# Mutational analysis of a minibinder against a bacterial nucleotidyltransferase family protein

The surface covered by the binder combines the target's N-terminal segment, a loop containing glycine and proline, and a helix near the C-terminus that presents aromatic and charged side chains. The binder, a helical protein of 77 residues, lay across this surface with its second and third helices.

Target sequence: MGPISHSQVEELRDALQRHSVQYLFIGKTGALLHGFPDTTQDADVFVHKTARNGQAAVNALQELGFELTPQQIAEIRRGKDFVQLKNGPFDVDLVFAPDGIERFEDAWRRGADIDGYPVCSMDDIIASKRASNRAKDRETLPRLRSFRDYLREPGRARHPRLPQLPARDQER

Starting binder sequence: MSETKKKLEEMKKYLEDVLKNSGIDPDSPPGKYLKDMISLIDETLKKYPDDEKQLSTSLQLTTLAYKKFKKYLEARQ

Folding the sequences together gives this model.
């Protein structure tokens, strides 16, 4: 199984947007969209935990050709903390409660529109990897911190802010 | 040798020249960013020399990273 391609990340974005899913790219996928030079097997997506948004995510994934089991559909609808999807055109990790980030709305406010992709800030990406404390994440963290420091240097153009979330999707 | 593999090797040589000739401290954050781009290419060529999908993915990623880095270099002038 090879790494996820840029076109597959684009297809995921487009399906999520067509179904009005509130989400942010996170993890190494988010870092790659910021320009971090690495590869990843999975698309990592932080999904706003609401019943309506969970159903929208199910619909978007089914449009992409994911064959979701009834258990997976139920898990996504209720916003189980982590749902790993391996039975589709590419691997997707849905994260409803990433470690190190308390509220989706706060991550959204800190996030950015990077070339049409809604992406968590590098600070939030790093915080979620530090809090997970996996051996693999510990090896990547110094490189991510150096990359964030590079992004903070003067003279770099800023990315646009994300538009405000609709009020009804700001409930807990 | 595939056309994608040639492009990766050319990109690596170019990035090495930038690192060598730019006056950027190799241990600074921008220097480390250049080194990470070079390392991605090296790992790809070593591990997947004939895997066109892996070669193409790494070329796309390093091209994107360098386009962002080039804007940084131009802003410093």
């Amino acid at each position: 199984m090879g790494p996820i391609s840029h076109s597959q990340v684009e297809e995921l974005r487009d399906a999520l947007q067509r179904h009005s899913v509130q989400y942010l790219f996170i993890g190494k996928t988010g870092a790659l969209l910021h320009g971090f030079p690495d590869t990843t097997q999975d698309a990592d997506v932080f999904v706003h935990k609401t019943a309506r948004n969970g159903q929208a995510a199910v619909n978007a994934l089914q449009e992409l050709g994911f064959e979701l089991t009834p258990q997976q559909i139920a898990e996504i609808r209720r916003g189980k903390d982590f749902v790993q999807l391996k039975n589709g055109p590419f691997d997707v990790d849905l994260v409803f409660a990433p470690d190190g980030i308390e509220r989706f709305e706060d991550a959204w406010r800190r996030g950015a529109d990077i070339d049409g992709y809604p992406v968590c800030s590098m600070d939030d990406i790093i915080a979620s990897k530090r809090a997970s404390n996996r051996a693999k994440d510990r090896e990547t963290l110094p490189r991510l911190r150096s990359f964030r420091d590079y992004l903070r240097e003067p003279g770099r153009a800023r990315h646009p802010r994300l538009p405000q979330l609709p009020a009804r999707d700001q409930e807990r | 040798m595939s056309e994608t593999k040639k492009k990766l090797e050319e990109m690596k040589k170019y990035l090495e020249d930038v690192l060598k000739n730019s006056g950027i401290d190799p241990d600074s954050p921008p220097g480390k960013y250049l080194k990470d781009m070079i390392s991605l290419i090296d790992e790809t060529l070593k591990k997947y020399p004939d895997d066109e999908k892996q070669l193409s993915t790494s070329l796309q990623l390093t091209t994107l990273a360098y386009k962002k880095f080039k804007k940084y270099l131009e802003a410093r002038q």

All structures and binding effects described here are computed estimates that only experiments could confirm. Each candidate was made from the best design so far, called the current lead, and compared with it. Mutations always refer to the binder, and target residues are identified as such.

## 1. D36→P

D36→P was predicted to destabilize the complex severely. In helix 2, D36 had touched target P37 and formed a salt bridge with target R143; the candidate could not be placed reliably. Proline removes the charge and lacks the backbone NH that a helix needs, and either defect could be responsible.

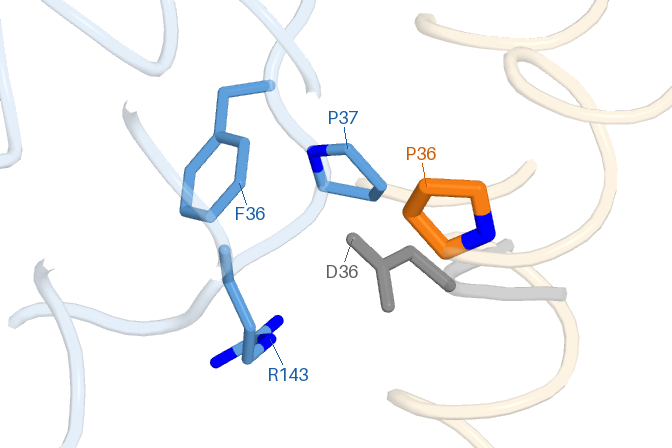
D36→P near target F36, P37 and R143, with the old side chain in gray, the new one in orange and target residues in blue. Only one of the repeated predictions is pictured each time, with dashes for its possible hydrogen bonds; only those that persist from model to model count as bonds in the text.

## 2. P29→I, K53→M, Q54→M

The combination of P29→I, K53→M and Q54→M came out far behind in the prediction. P29, in helix 2, had rested on target D149 and Y150, while in helix 3 Q54 met target P3 and K53 grazed it. No dependable binding mode remained, and the loss could not be assigned to one mutation.

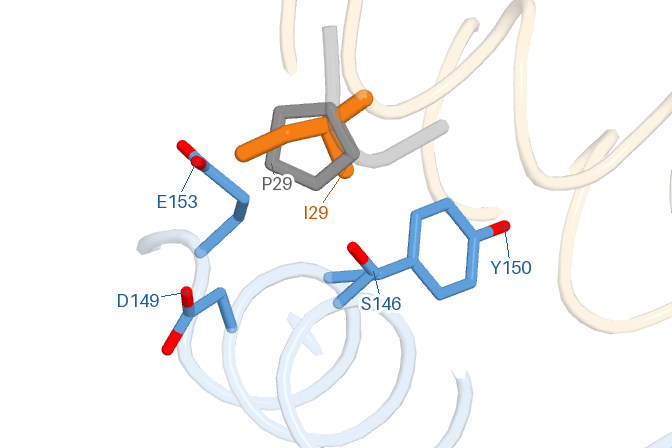
P29→I with target S146, D149, Y150 and E153.

## 3. Y33→K

With Y33→K, the design was a much poorer predicted binder. Y33, in helix 2, had lain against target G35, P37, F147 and Y150 and hydrogen-bonded to the G35 backbone. Lysine gave no credible arrangement, probably because a slender, charged chain cannot replace a ring on this largely nonpolar patch.

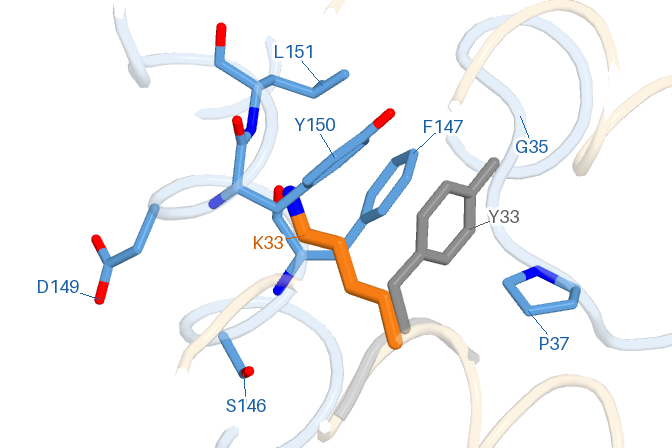
Y33→K, laid onto the earlier design's pose, with target G35, P37, F147 and Y150 among the residues drawn.

## 4. Y33→R

Y33→R was predicted to be very harmful. Although arginine has a flat end group that can stack and donate hydrogen bonds, the model found no reliable fit. The site between target P37, F147 and Y150 appeared to prefer an uncharged aromatic ring. The starting design remained the current lead.

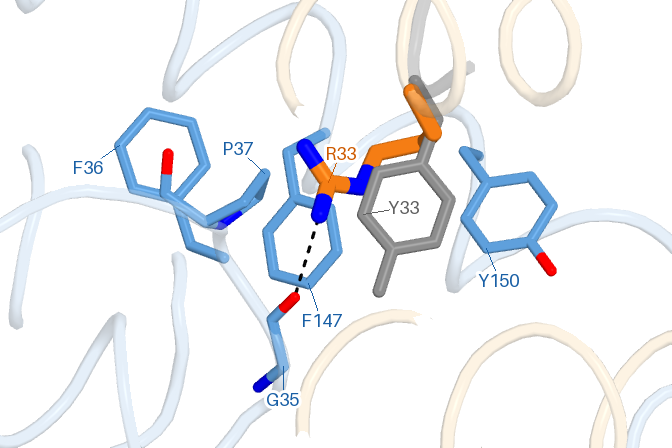
Y33→R with target G35, F36, P37, F147 and Y150.

## 5. T57→V

T57→V was predicted to stabilize the complex. In helix 3, threonine had only brushed target I4, whereas valine settled against target P3 and S5, and binder K53 gained a hydrogen bond to the P3 backbone. Exchanging a hydroxyl for a methyl preserves the shape and probably suited the nonpolar proline ring. This candidate became the current lead.

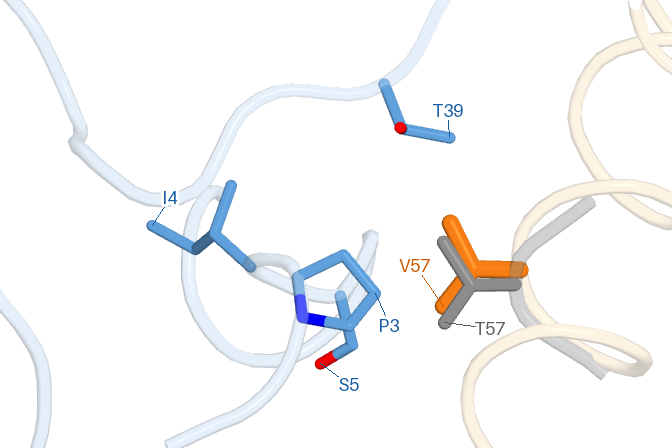
T57→V with target P3, I4, S5 and T39.

## 6. P29→L

P29→L left predicted binding essentially unchanged. Leucine kept the contacts with target D149 and Y150 and also reached target S146 and E153. Elsewhere, binder Y72 lost touch with E153 and binder K68 bridged to target D115. The wider reach over mostly polar residues brought no net benefit, and P29 was retained.

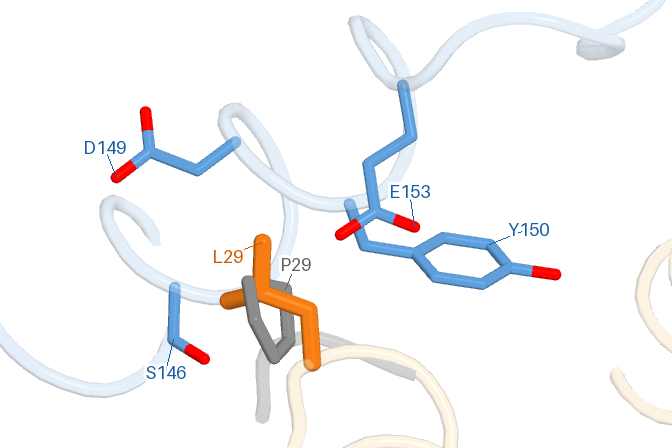
P29→L with target S146, D149, Y150 and E153.

## 7. Y33→I, K53→E, Y72→F

A candidate carrying Y33→I, K53→E and Y72→F was predicted to bind more weakly. I33 still met target P37, F147 and Y150 but lost both the contact and the hydrogen bond with target G35. E53 gave up the bond to the target P3 backbone, while F72, in helix 3, kept tyrosine's contacts and added target R156. The lost hydrogen bonds were a plausible cause, though neither was tested alone. The mutations were dropped.

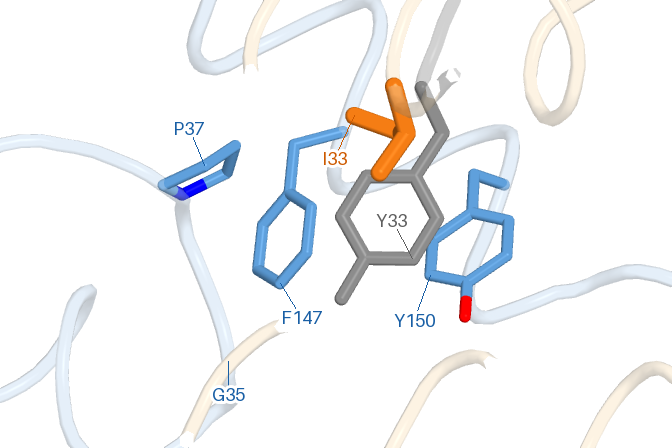
Y33→I with target G35, P37, F147 and Y150.

## 8. V57→M

V57→M fell far behind the current lead in the prediction. Valine's close fit with target P3 and S5 gave way to glancing contacts with target P3, I4, S5 and T39. Binder Y33, K53 and L61 also lost interactions, with target G35, P3 and T39 respectively. This suggested that the longer side chain unsettled the binder's seating, and V57 stayed.

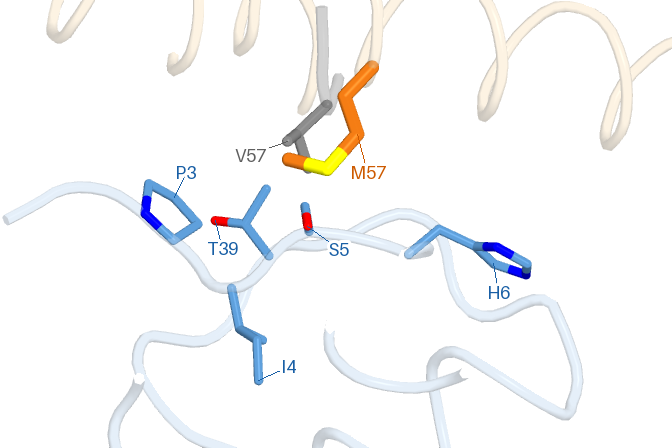
V57→M with target P3, I4, S5, H6 and T39.

## 9. L40→I

L40→I was predicted to be harmful. Both residues, in helix 2, touched target P37 and D38, so the contacts did not explain the result. Isoleucine branches closer to the backbone and may fit or support the helix less well. Leucine was kept.

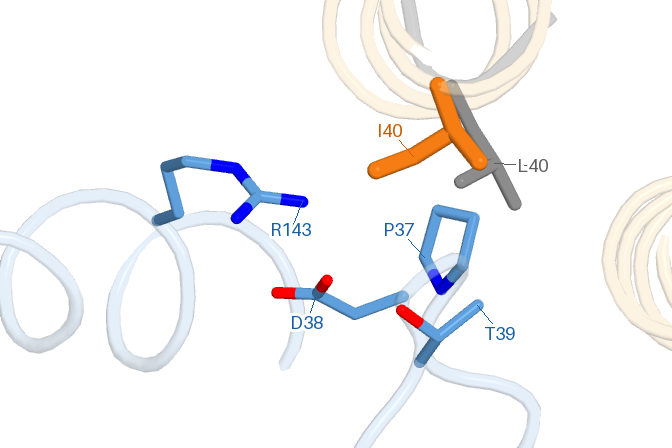
L40→I with target P37, D38, T39 and R143.

## 10. L61→S

With L61→S, the binder was predicted to bind much more tightly. In helix 3, leucine had leaned on target T39; serine instead hydrogen-bonded to the backbone of target D38. Binder Q54 gained a hydrogen bond to T39, and binder V57 now touched it too. The small polar side chain probably let the helix sit closer to the loop. This became the current lead.

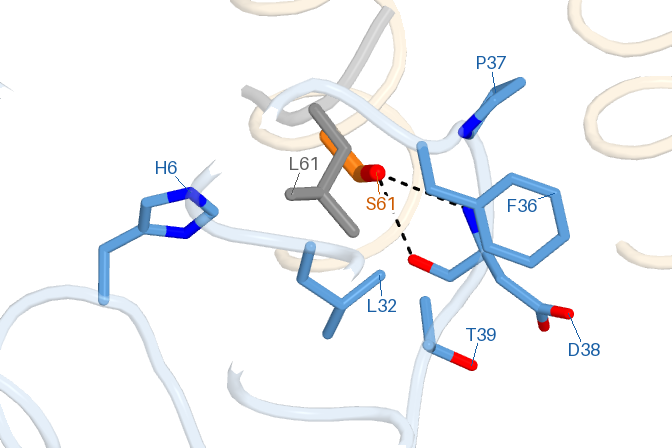
L61→S with target H6, L32, F36, P37, D38 and T39.

## 11. R76→V

R76→V made no appreciable difference to the prediction. In the binder's C-terminal tail, arginine had skimmed target E153, and valine skimmed target P154 and G155. Such peripheral contacts probably contributed little, and the mutation was not adopted.

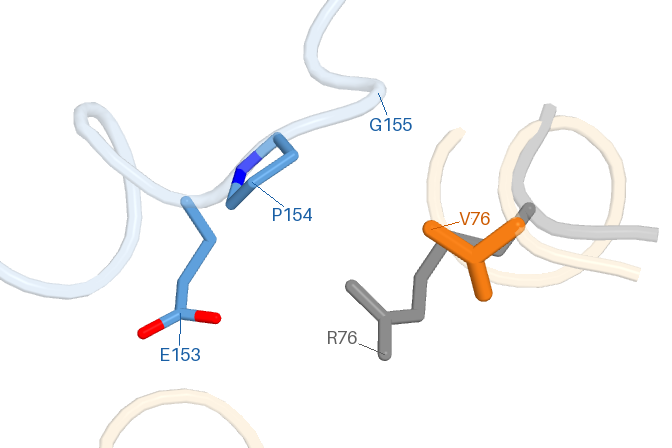
R76→V with target E153, P154 and G155.

## 12. L45→I, L64→Y, L73→E

Together, L45→I, L64→Y and L73→E came out ahead in the prediction. In helix 3, L64 had hardly reached target H6 and L32, whereas tyrosine lay against target H6, L33 and G35 and hydrogen-bonded to the L33 backbone. L73 had made no stable contact, but glutamate formed a hydrogen bond with target Y150 and a salt bridge with target R156. Position 45, in helix 2, stayed off the interface.

Neighboring contacts also shifted: binder A65 met target P37, and binder Y72 bonded to the target H34 backbone. Y64 and E73 were the likely contributors, although neither was isolated. All three mutations entered the current lead.

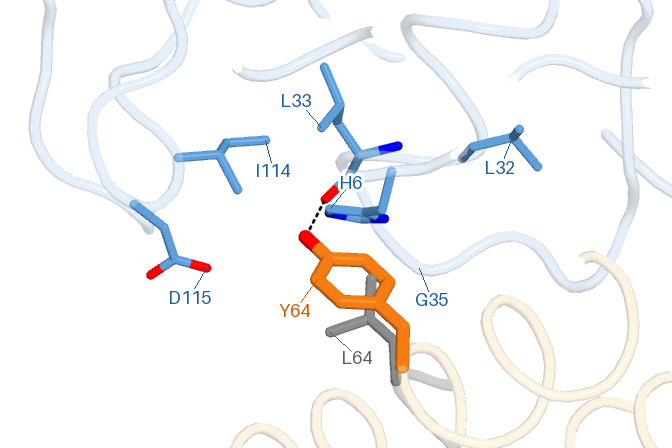
L64→Y with target H6, L32, L33, G35, I114 and D115.

## 13. P30→E, K53→R, Q54→N

P30→E, K53→R and Q54→N were jointly predicted to be harmless. E30, in helix 2, kept the contact with target Y150 and added a salt bridge to target R156. R53 preserved the bond to the target P3 backbone and reached target G2 and Q8, while the shorter N54 lost the bond to target T39. Gains and losses may have cancelled, and the current lead stood.

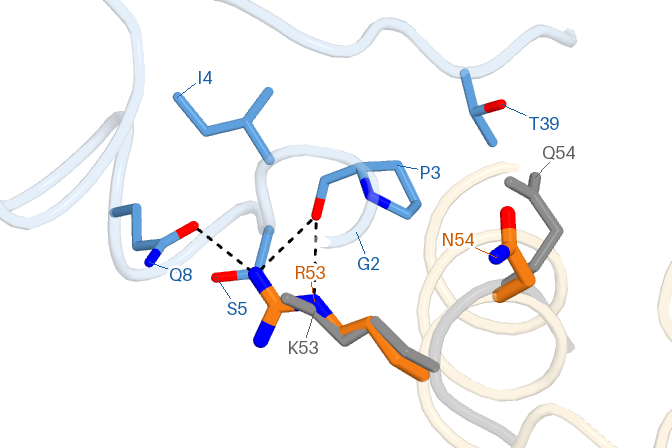
K53→R and Q54→N with target G2, P3, I4, S5, Q8 and T39.

## 14. S58→N, Y64→A, K68→E

The set S58→N, Y64→A and K68→E, all in helix 3, was predicted to destabilize the complex greatly. Alanine gave up tyrosine's packing and backbone hydrogen bond, only grazing target H6. K68 had touched target G35 and paired with target D115; glutamate lost both interactions and may have been repelled by the aspartate. Position 58 remained marginal to target T39. Positions 64 and 68 probably accounted for the loss, in unknown shares, and the set was discarded.

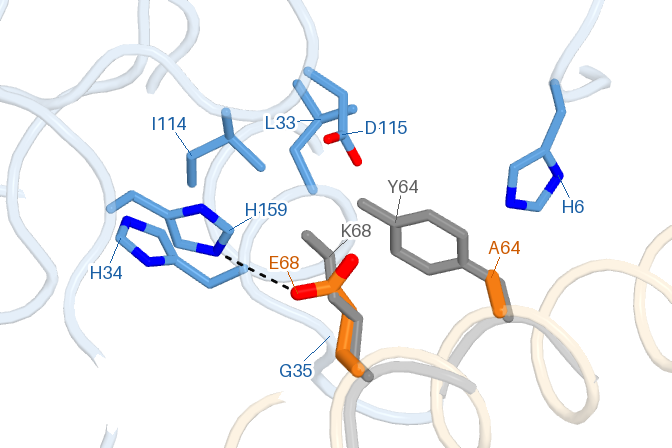
K68→E and Y64→A with target H6, L33, H34, G35, I114, D115 and H159.

## 15. E16→Q

For E16→Q, the prediction was level with the current lead. Neither residue, in helix 1, made lasting contact with the target, so removing the charge presumably had little bearing on the interface. E16 was retained.

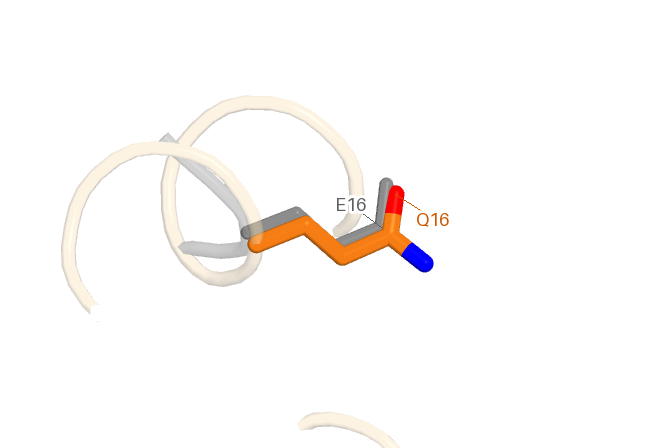
E16→Q, with no target residue close enough to be drawn.

## 16. Q54→S, A65→N, F69→Y

Combining Q54→S, A65→N and F69→Y in helix 3 gave neither a better nor a poorer predicted binder. N65 kept alanine's contact with target P37 and added a hydrogen bond to the target G35 backbone. However, S54 lost the bond to target T39 and loosened from target P3, and Y69 met target Y150 less closely than phenylalanine had. These effects may have offset one another, and none of the mutations was kept.

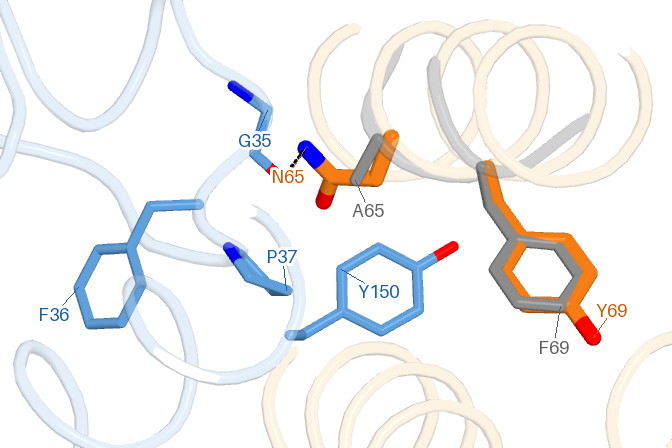
A65→N and F69→Y with target G35, F36, P37 and Y150.

## 17. Y72→D

Y72→D was predicted to be neutral. Tyrosine had lain against target Y150, L151 and H159, hydrogen-bonding to H159 and the target H34 backbone. Aspartate instead touched target R156 and bonded to target Y150 and the target A157 backbone, while binder E73 lost its own bond to Y150. The new polar network apparently compensated for the ring, but the current lead was unchanged.

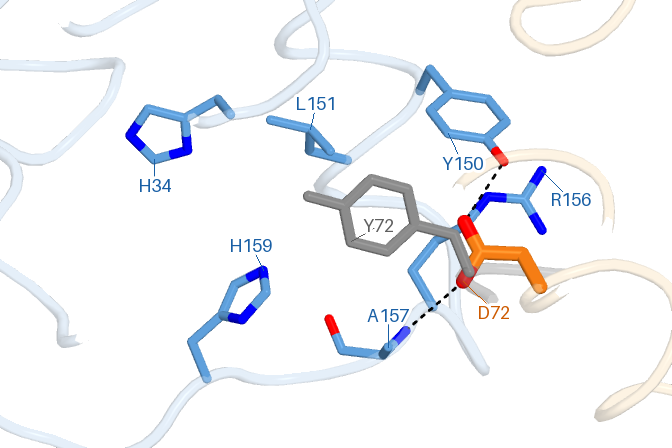
Y72→D with target H34, Y150, L151, R156, A157 and H159.

## 18. V57→I, Y64→A, A65→K

With V57→I, Y64→A and A65→K, the design was predicted to bind far more weakly. V57 had fitted against target P3, S5 and T39, Y64 against target H6, L33 and G35, and A65 against target P37. The candidate had no trustworthy placement. Removing the ring while enlarging two closely fitted side chains may have spoiled the fit, but their effects could not be separated.

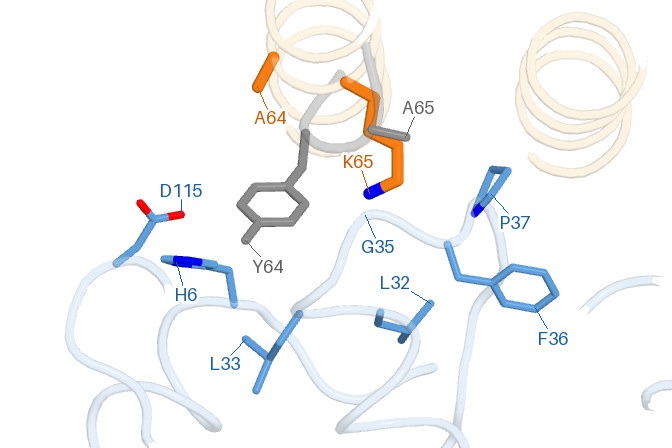
Y64→A and A65→K with target H6, L32, L33, G35, F36, P37 and D115.

## Final design and interface preferences

Candidate 12 was the best overall, carrying L45→I, T57→V, L61→S, L64→Y and L73→E. It was a far better predicted binder than the starting design, and its interface was modelled with confidence.

Final binder sequence: MSETKKKLEEMKKYLEDVLKNSGIDPDSPPGKYLKDMISLIDETIKKYPDDEKQLSVSLQSTTYAYKKFKKYEEARQ

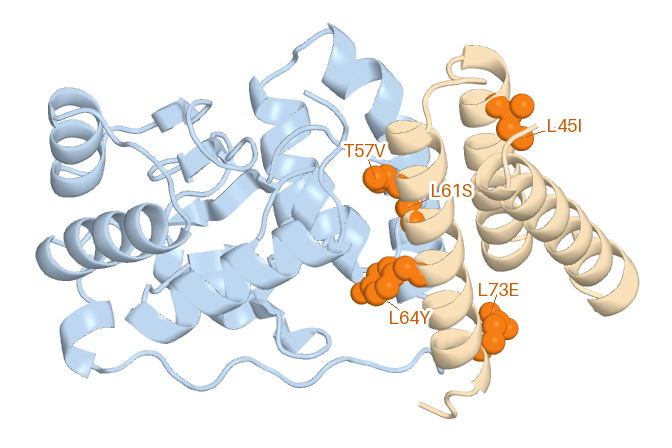
The final complex, with the target in pale blue, the binder in pale orange and side chains that differ from the start as orange spheres.

The predictions favored close contact with the target loop from G35 to T39, including hydrogen bonds to its backbone. In binder helix 2, this meant tyrosine at 33 against target P37, F147 and Y150, aspartate at 36 opposite target R143, and leucine at 40. In helix 3, it meant a compact valine at 57 beside target P3 and a small, polar serine at 61 beside target D38. Tyrosine at 64 near target L33, lysine at 68 opposite target D115 and glutamate at 73 opposite target R156 were also favored, though only on evidence from combined mutations.

Binder positions 16, 29, 72 and 76 tolerated the single substitutions tried, and extra contacts did not necessarily improve predicted binding. The predictions argued against a positive charge at 33, proline at 36, isoleucine at 40, a long side chain at 57 and the bulk of leucine at 61, and, less directly, against removing the ring at 64 or reversing the charge at 68.